User: What is the target, and where is its binding site?

Reply: It is a GNAT family N-acetyltransferase from Paenibacillaceae. The site spans helices, strands and loops, mixing charged side chains with aromatic and aliphatic ones.

User: The target sequence is: MLQRYIRSDQDKLEYFMETMYVSRGYVFDPEGSHSDIRSIELLYFETGGGFWLLKEEQSVIGTIGLKGIDSENRIGEIKRFFVLPEYQDKGYGKNMMSQIIEFARQAGLIKLRLDTEKQSYKAMSVFRSFGFYEIPKYNDNDIAEIFLELSIVT

The starting minibinder is: SSDMDEELAGLTPEERAEYRAIMREIEAEALAVSREYRARVALGGEGGLTPEQKAAVKKLMRSLQKQKKAVDAAFGVDIVGDDPFIF

How should I read the comparisons?

Reply: All structures and binding outcomes here are computed predictions, not measurements. Each round makes mutations in the parent sequence, the best binder so far.

User: Which binds more strongly, the parent sequence or a variant with serine in place of Met61 and asparagine in place of Asp82?

Reply: The parent, by prediction. Met61 lies against target Val22, Gly25, Tyr26 and Val27, while Asp82 only grazes target Ser120. The variant has no reliable placement. Lost methionine packing is a plausible cause, though neither mutation is tested alone.

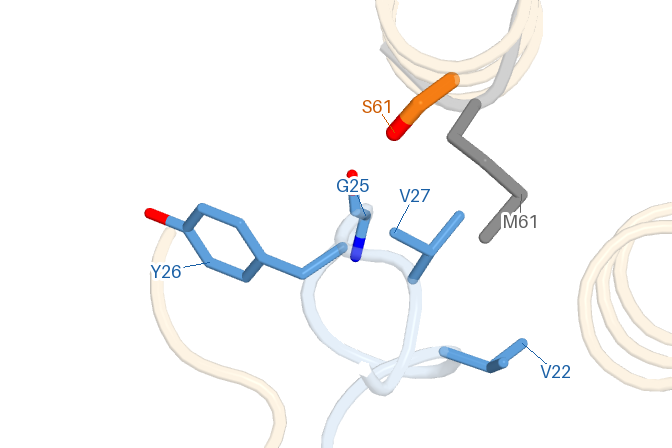
Serine (orange) in place of Met61 (gray), overlaid on the parent pose, with target Val22, Gly25, Tyr26 and Val27 (blue). Each close-up shows one of several predicted models, with close polar atoms joined by dashes; only those that persist from model to model count as bonds in the text.

User: True or false: proline in place of Arg38, with arginine in place of Phe87, changes binding very little.

Reply: False; predicted binding deteriorates. Binder Arg38 forms salt bridges with target Glu14 and Glu18, and Phe87 meets target Phe81 and Val126. No dependable pose emerges. Proline may disrupt the helix, and arginine may suit that nonpolar patch poorly.

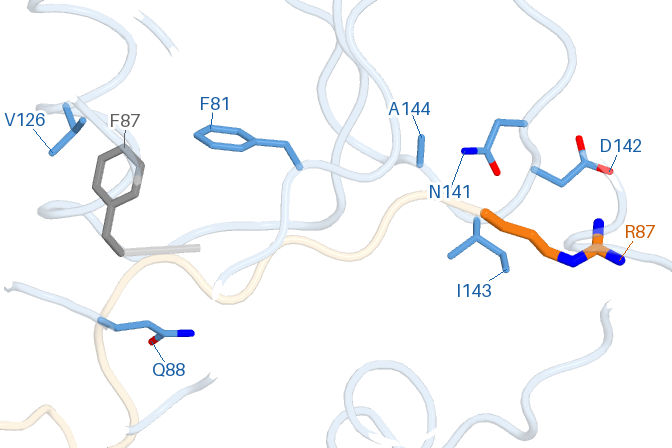
Arginine in place of Phe87, overlaid near target Phe81 and Val126.

User: Where does tryptophan in place of Arg62 land relative to the parent sequence?

Reply: Below it, in the predictions. Arg62 rests on target Tyr26. The rigid ring may not fit there, but the variant's geometry is uncertain.

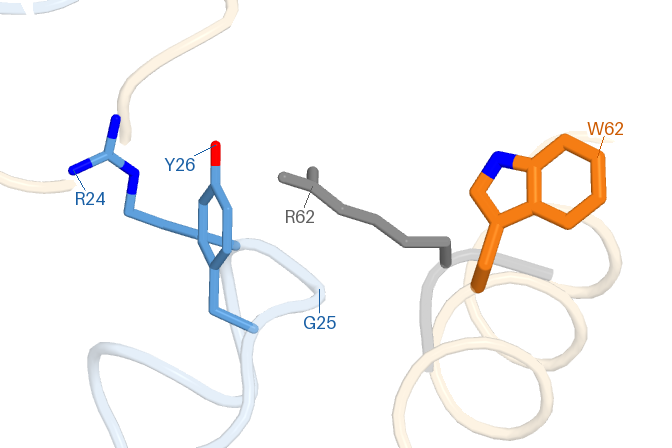
Tryptophan in place of Arg62, with target Arg24, Gly25 and Tyr26.

User: Rank tryptophan in place of Lys58, plus valine in place of Phe87, against the parent.

Reply: The parent is predicted to bind more strongly. Lys58 touches target Val27 and pairs with target Asp29, a salt bridge tryptophan cannot make. Valine offers less packing surface than Phe87. Either could matter, as the variant cannot be placed reliably.

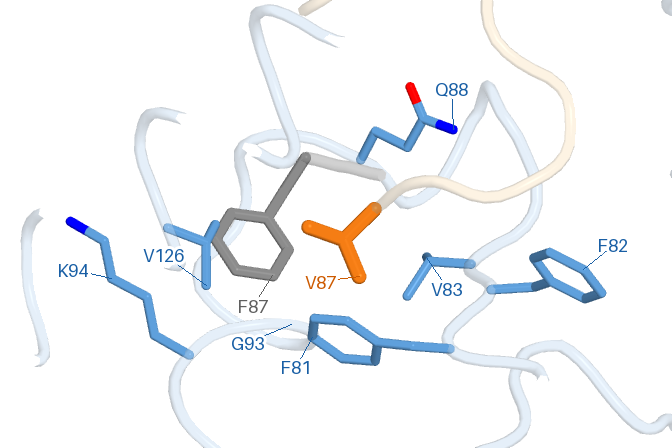
Valine in place of Phe87, with target Phe81, Gly93 and Val126.

User: True or false: asparagine in place of Ser34 and leucine in place of Asp82 make little difference.

Reply: False; predicted binding improves, and both carry forward. Asn34 keeps serine's hydrogen bond to target Glu18, adds one to the target's Phe28 backbone and touches target Val22. Leu82, like aspartate, only brushes target Ser120. The longer amide may help, but its effect is not isolated.

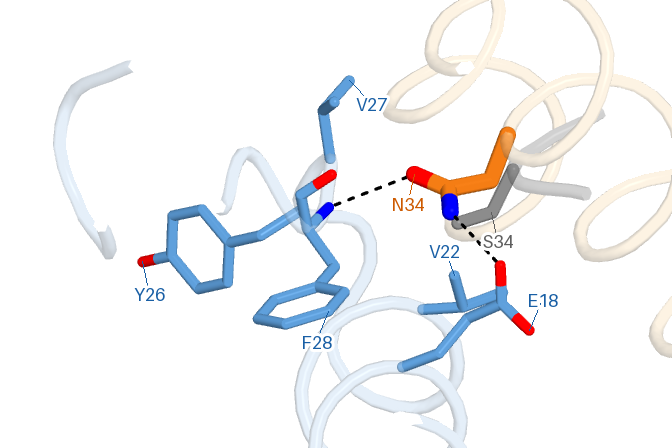
Asparagine in place of Ser34, with target Glu18, Val22 and Phe28.

User: Where does isoleucine in place of Asn34, with glutamate in place of Phe85, land?

Reply: Far below the parent in predicted binding, with no trustworthy pose. Isoleucine cannot supply Asn34's side-chain hydrogen bonds, and glutamate replaces a ring nestled against target Tyr21, Arg24 and Phe82.

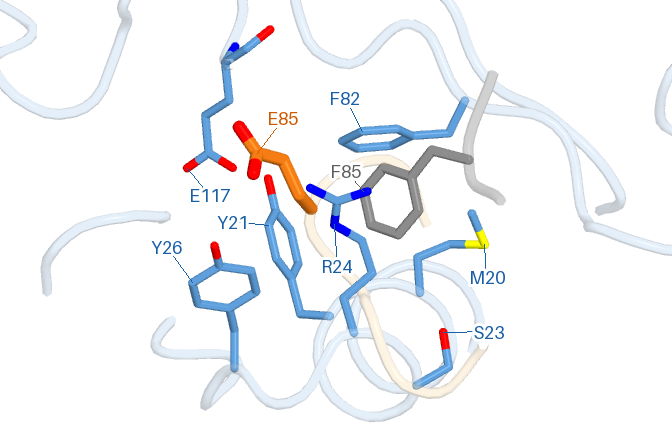
Glutamate in place of Phe85, overlaid near target Tyr21, Arg24 and Phe82.

User: Which is stronger, the parent or leucine in place of Asn34 alone?

Reply: The parent, by a wide predicted margin. The variant's placement is unresolved, but leucine is close to asparagine in size, suggesting that the hydrogen bonds to target Glu18 and Phe28 matter.

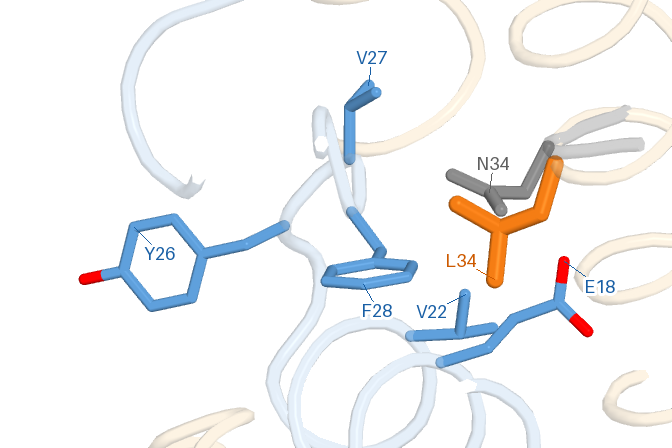
Leucine in place of Asn34, overlaid near target Glu18 and Phe28.

User: True or false: leucine in place of Phe87 changes little.

Reply: False; modelled binding improves, so Leu87 stays. The residue leaves the patch around target Phe81 and Val126 for target Tyr21, Tyr26 and Ile143, and its backbone hydrogen bonds to target Tyr21 and Arg80. The smaller side chain may let the tail resettle. Elsewhere, binder Tyr37 gains a hydrogen bond to target Asp29.

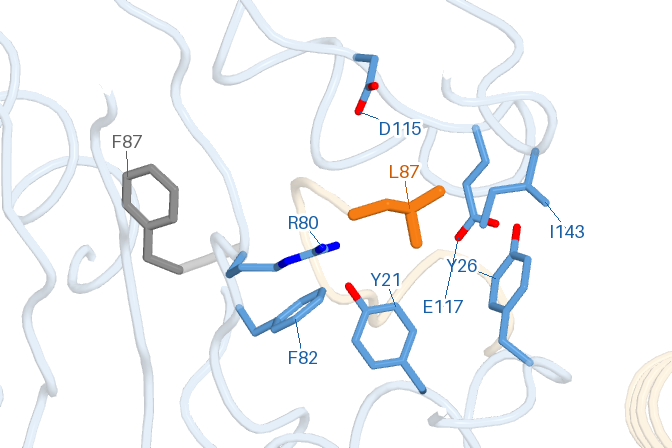
Leucine in place of Phe87, with the old binder overlaid, near target Tyr21, Tyr26 and Arg80.

User: Where do alanine in place of Asp3 and phenylalanine in place of Gln65 land together?

Reply: Above the parent, by prediction, and both are kept. Ala3 removes a negative charge near target Asp89. Phe65 gives up a hydrogen bond to target Gln119 but covers target Ser23 as well as Arg24 and Gly25. Reduced repulsion and broader packing could each contribute.

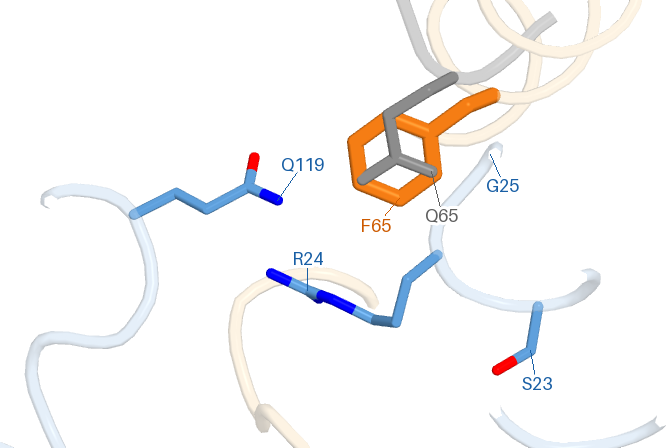
Phenylalanine in place of Gln65, with target Ser23, Arg24, Gly25 and Gln119.

User: Rank tyrosine in place of Leu31, plus leucine in place of Lys68, against the parent sequence.

Reply: The parent is predicted to be far stronger. Leu31 leans on target Glu18, and Lys68 hydrogen bonds to the target's Ser23 backbone. Without a credible variant pose, crowding by tyrosine and loss of that bond are only possible explanations.

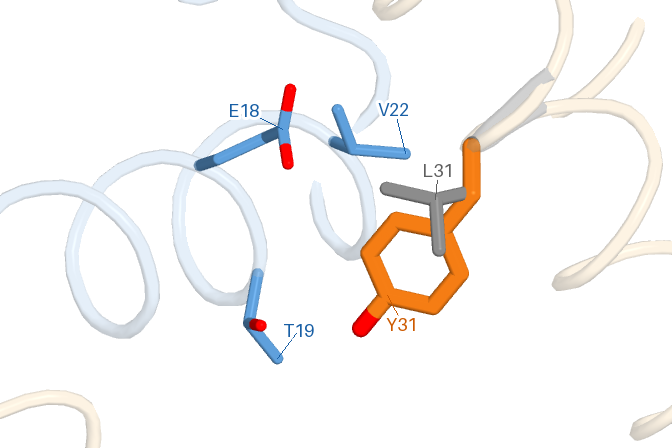
Tyrosine in place of Leu31, overlaid near target Glu18 and Val22.

User: True or false: phenylalanine back in place of Leu87 changes little.

Reply: True, as predicted, so the parent stays. Leu87 now sits against target Phe81; phenylalanine also reaches target strand residues including Ile78 and Leu114, while binder Phe65 loses target Ser23. These contacts do not clearly explain the tie.

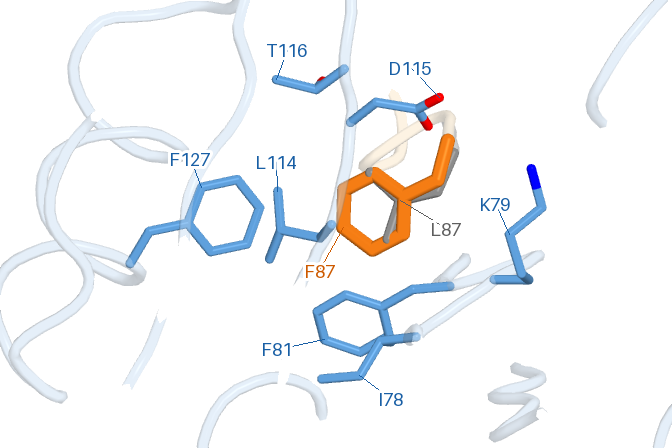
Phenylalanine in place of Leu87, with target Ile78, Phe81 and Leu114.

User: Where does phenylalanine in place of Tyr37 land?

Reply: Far below the parent in computed binding, with no reliable pose. Tyr37 lies against target Val27 and hydrogen bonds to target Asp29. Only the hydroxyl is removed, which suggests that this bond is important.

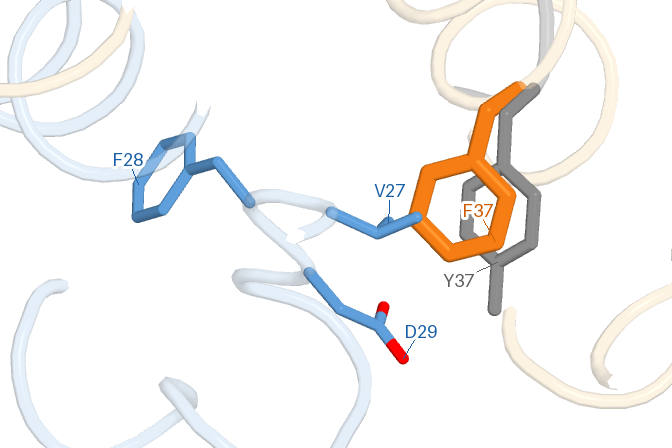
Phenylalanine in place of Tyr37, overlaid near target Val27 and Asp29.

User: Which is stronger, the parent or aspartate in place of Gly81 with proline in place of Phe85?

Reply: The variant is predicted to be stronger and becomes the parent sequence. Both old residues hardly reach the target. Asp81 now forms a salt bridge with target Arg24 and a hydrogen bond with target Gln88, while Pro85 fits against target Arg24 and Phe82, perhaps stiffening the tail. The pose also shifts, and neither mutation can take sole credit.

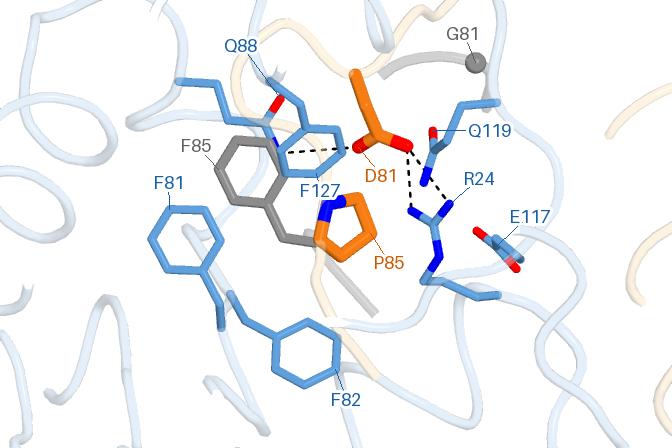
Aspartate in place of Gly81 and proline in place of Phe85, with target Arg24, Phe82 and Gln88.

User: True or false: glutamine in place of Phe65 and aspartate in place of Leu87 change little.

Reply: False; predicted binding deteriorates sharply. Gln65 still touches target Arg24 and Gly25. Asp87 gains a salt bridge to target Arg80 but loses leucine's packing against target Tyr21, Tyr26 and Phe82, possibly a poor trade.

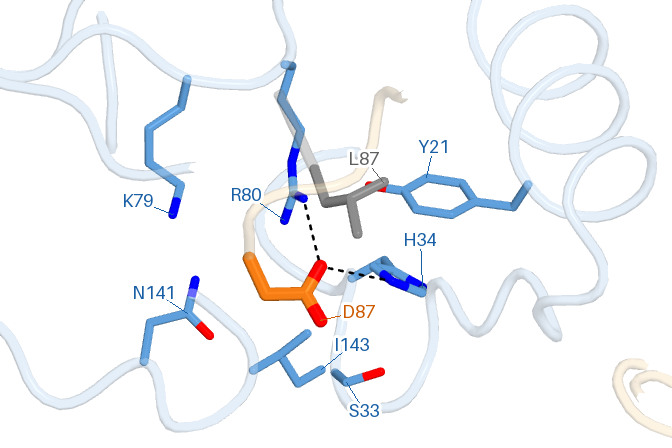
Aspartate in place of Leu87, with the old binder overlaid, near target Tyr21, Lys79 and Arg80.

User: Where does phenylalanine in place of both Asn34 and Leu82 land?

Reply: Far below the parent, by prediction, with its placement uncertain. Asn34 again loses its hydrogen-bonding amide, and a ring may also disturb Leu82's fit against target Asp89 and Lys122.

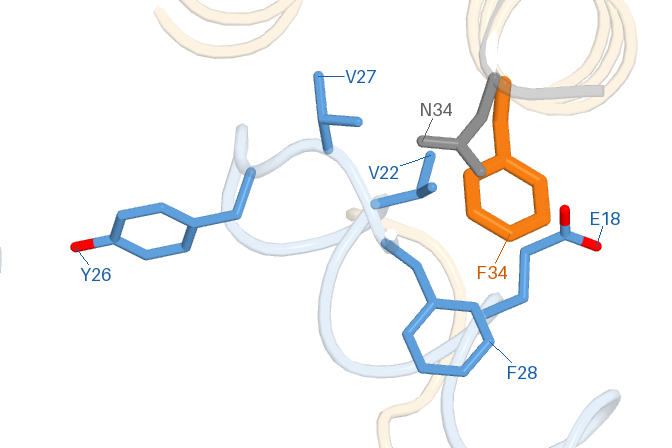
Phenylalanine in place of Asn34, overlaid near target Glu18, Val22 and Phe28.

User: Rank threonine in place of Leu82, plus glutamine in place of Leu87, against the parent.

Reply: They look equivalent in the predictions, so the parent stays. Thr82 loses target Lys122 but hydrogen bonds to the target's Asp89 backbone. Gln87 keeps contact with target Tyr21 and Tyr26 and backbone bonds to target Arg80, which may be enough.

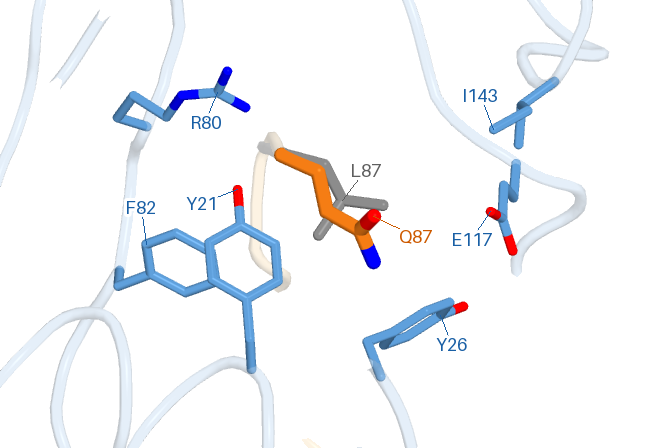
Glutamine in place of Leu87, with target Tyr21, Tyr26 and Arg80.

User: True or false: on this parent, phenylalanine in place of Leu87 changes little.

Reply: True; predicted binding is similar, and leucine remains. Both residues meet target Tyr21, Tyr26 and Phe82 and bond to target Arg80 through their backbone, so they seem to serve the same role.

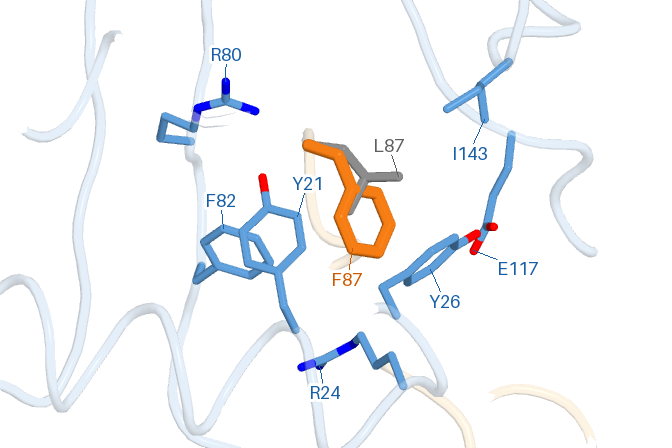
Phenylalanine in place of Leu87, with target Tyr21, Tyr26 and Phe82.

User: Where does leucine in place of Asp83 land?

Reply: Below the parent, as modelled. Asp83 touches target Val83 and Gln88 and hydrogen bonds to the target's Asp89 backbone. Leucine moves to target Arg24 instead, suggesting that the tail loses a polar anchor.

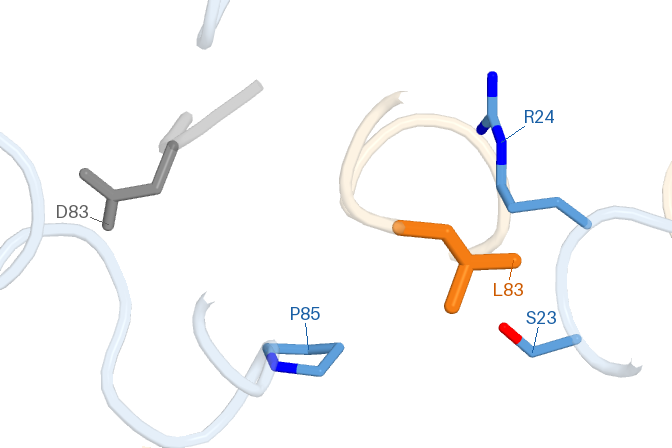
Leucine in place of Asp83, with the old binder overlaid, near target Ser23 and Arg24.

User: Which design ranks highest overall?

Reply: The one carrying Ala3, Asn34, Phe65, Asp81, Leu82, Pro85 and Leu87. It has a confidently modelled interface and is predicted to bind far better than the start.

Its sequence is: SSAMDEELAGLTPEERAEYRAIMREIEAEALAVNREYRARVALGGEGGLTPEQKAAVKKLMRSLFKQKKAVDAAFGVDIVDLDPPIL

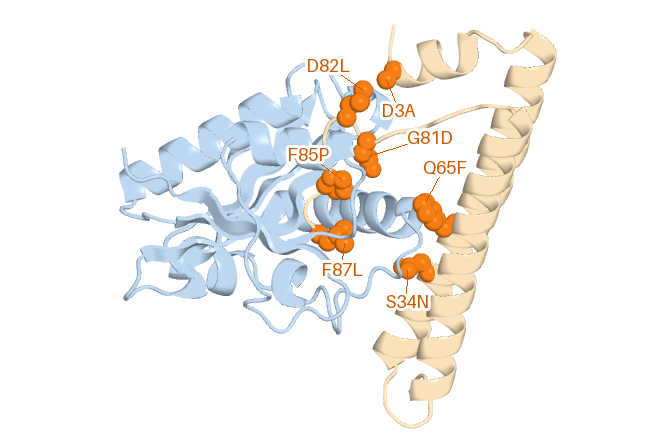
The final complex, with the target pale blue, the binder pale orange and side chains that differ from the start as orange spheres.

User: What does this target want from a binder?

Reply: On the binder's helices, the predictions favor hydrogen-bonding side chains: Asn34 for target Glu18 and the Phe28 backbone, and Tyr37 for target Asp29. Arginine also beats tryptophan at position 62. Binder Arg35 and Arg38 supply salt bridges, and Met61 and Phe65 supply packing, though their individual contributions are untested.

In the tail, they favor Asp81 and Asp83 near target Gln88, with Pro85 against target Arg24 and Phe82. Binder Ile86 and Leu87 add packing and backbone bonds to the target strand around Arg80. Position 87 accepts leucine, phenylalanine or, alongside Thr82, glutamine.

The predictions argue against nonpolar residues at binder position 34, removing the Tyr37 hydroxyl, and leucine at 83. Charges at 85 or 87 also look unfavorable, though that evidence comes only from paired mutations.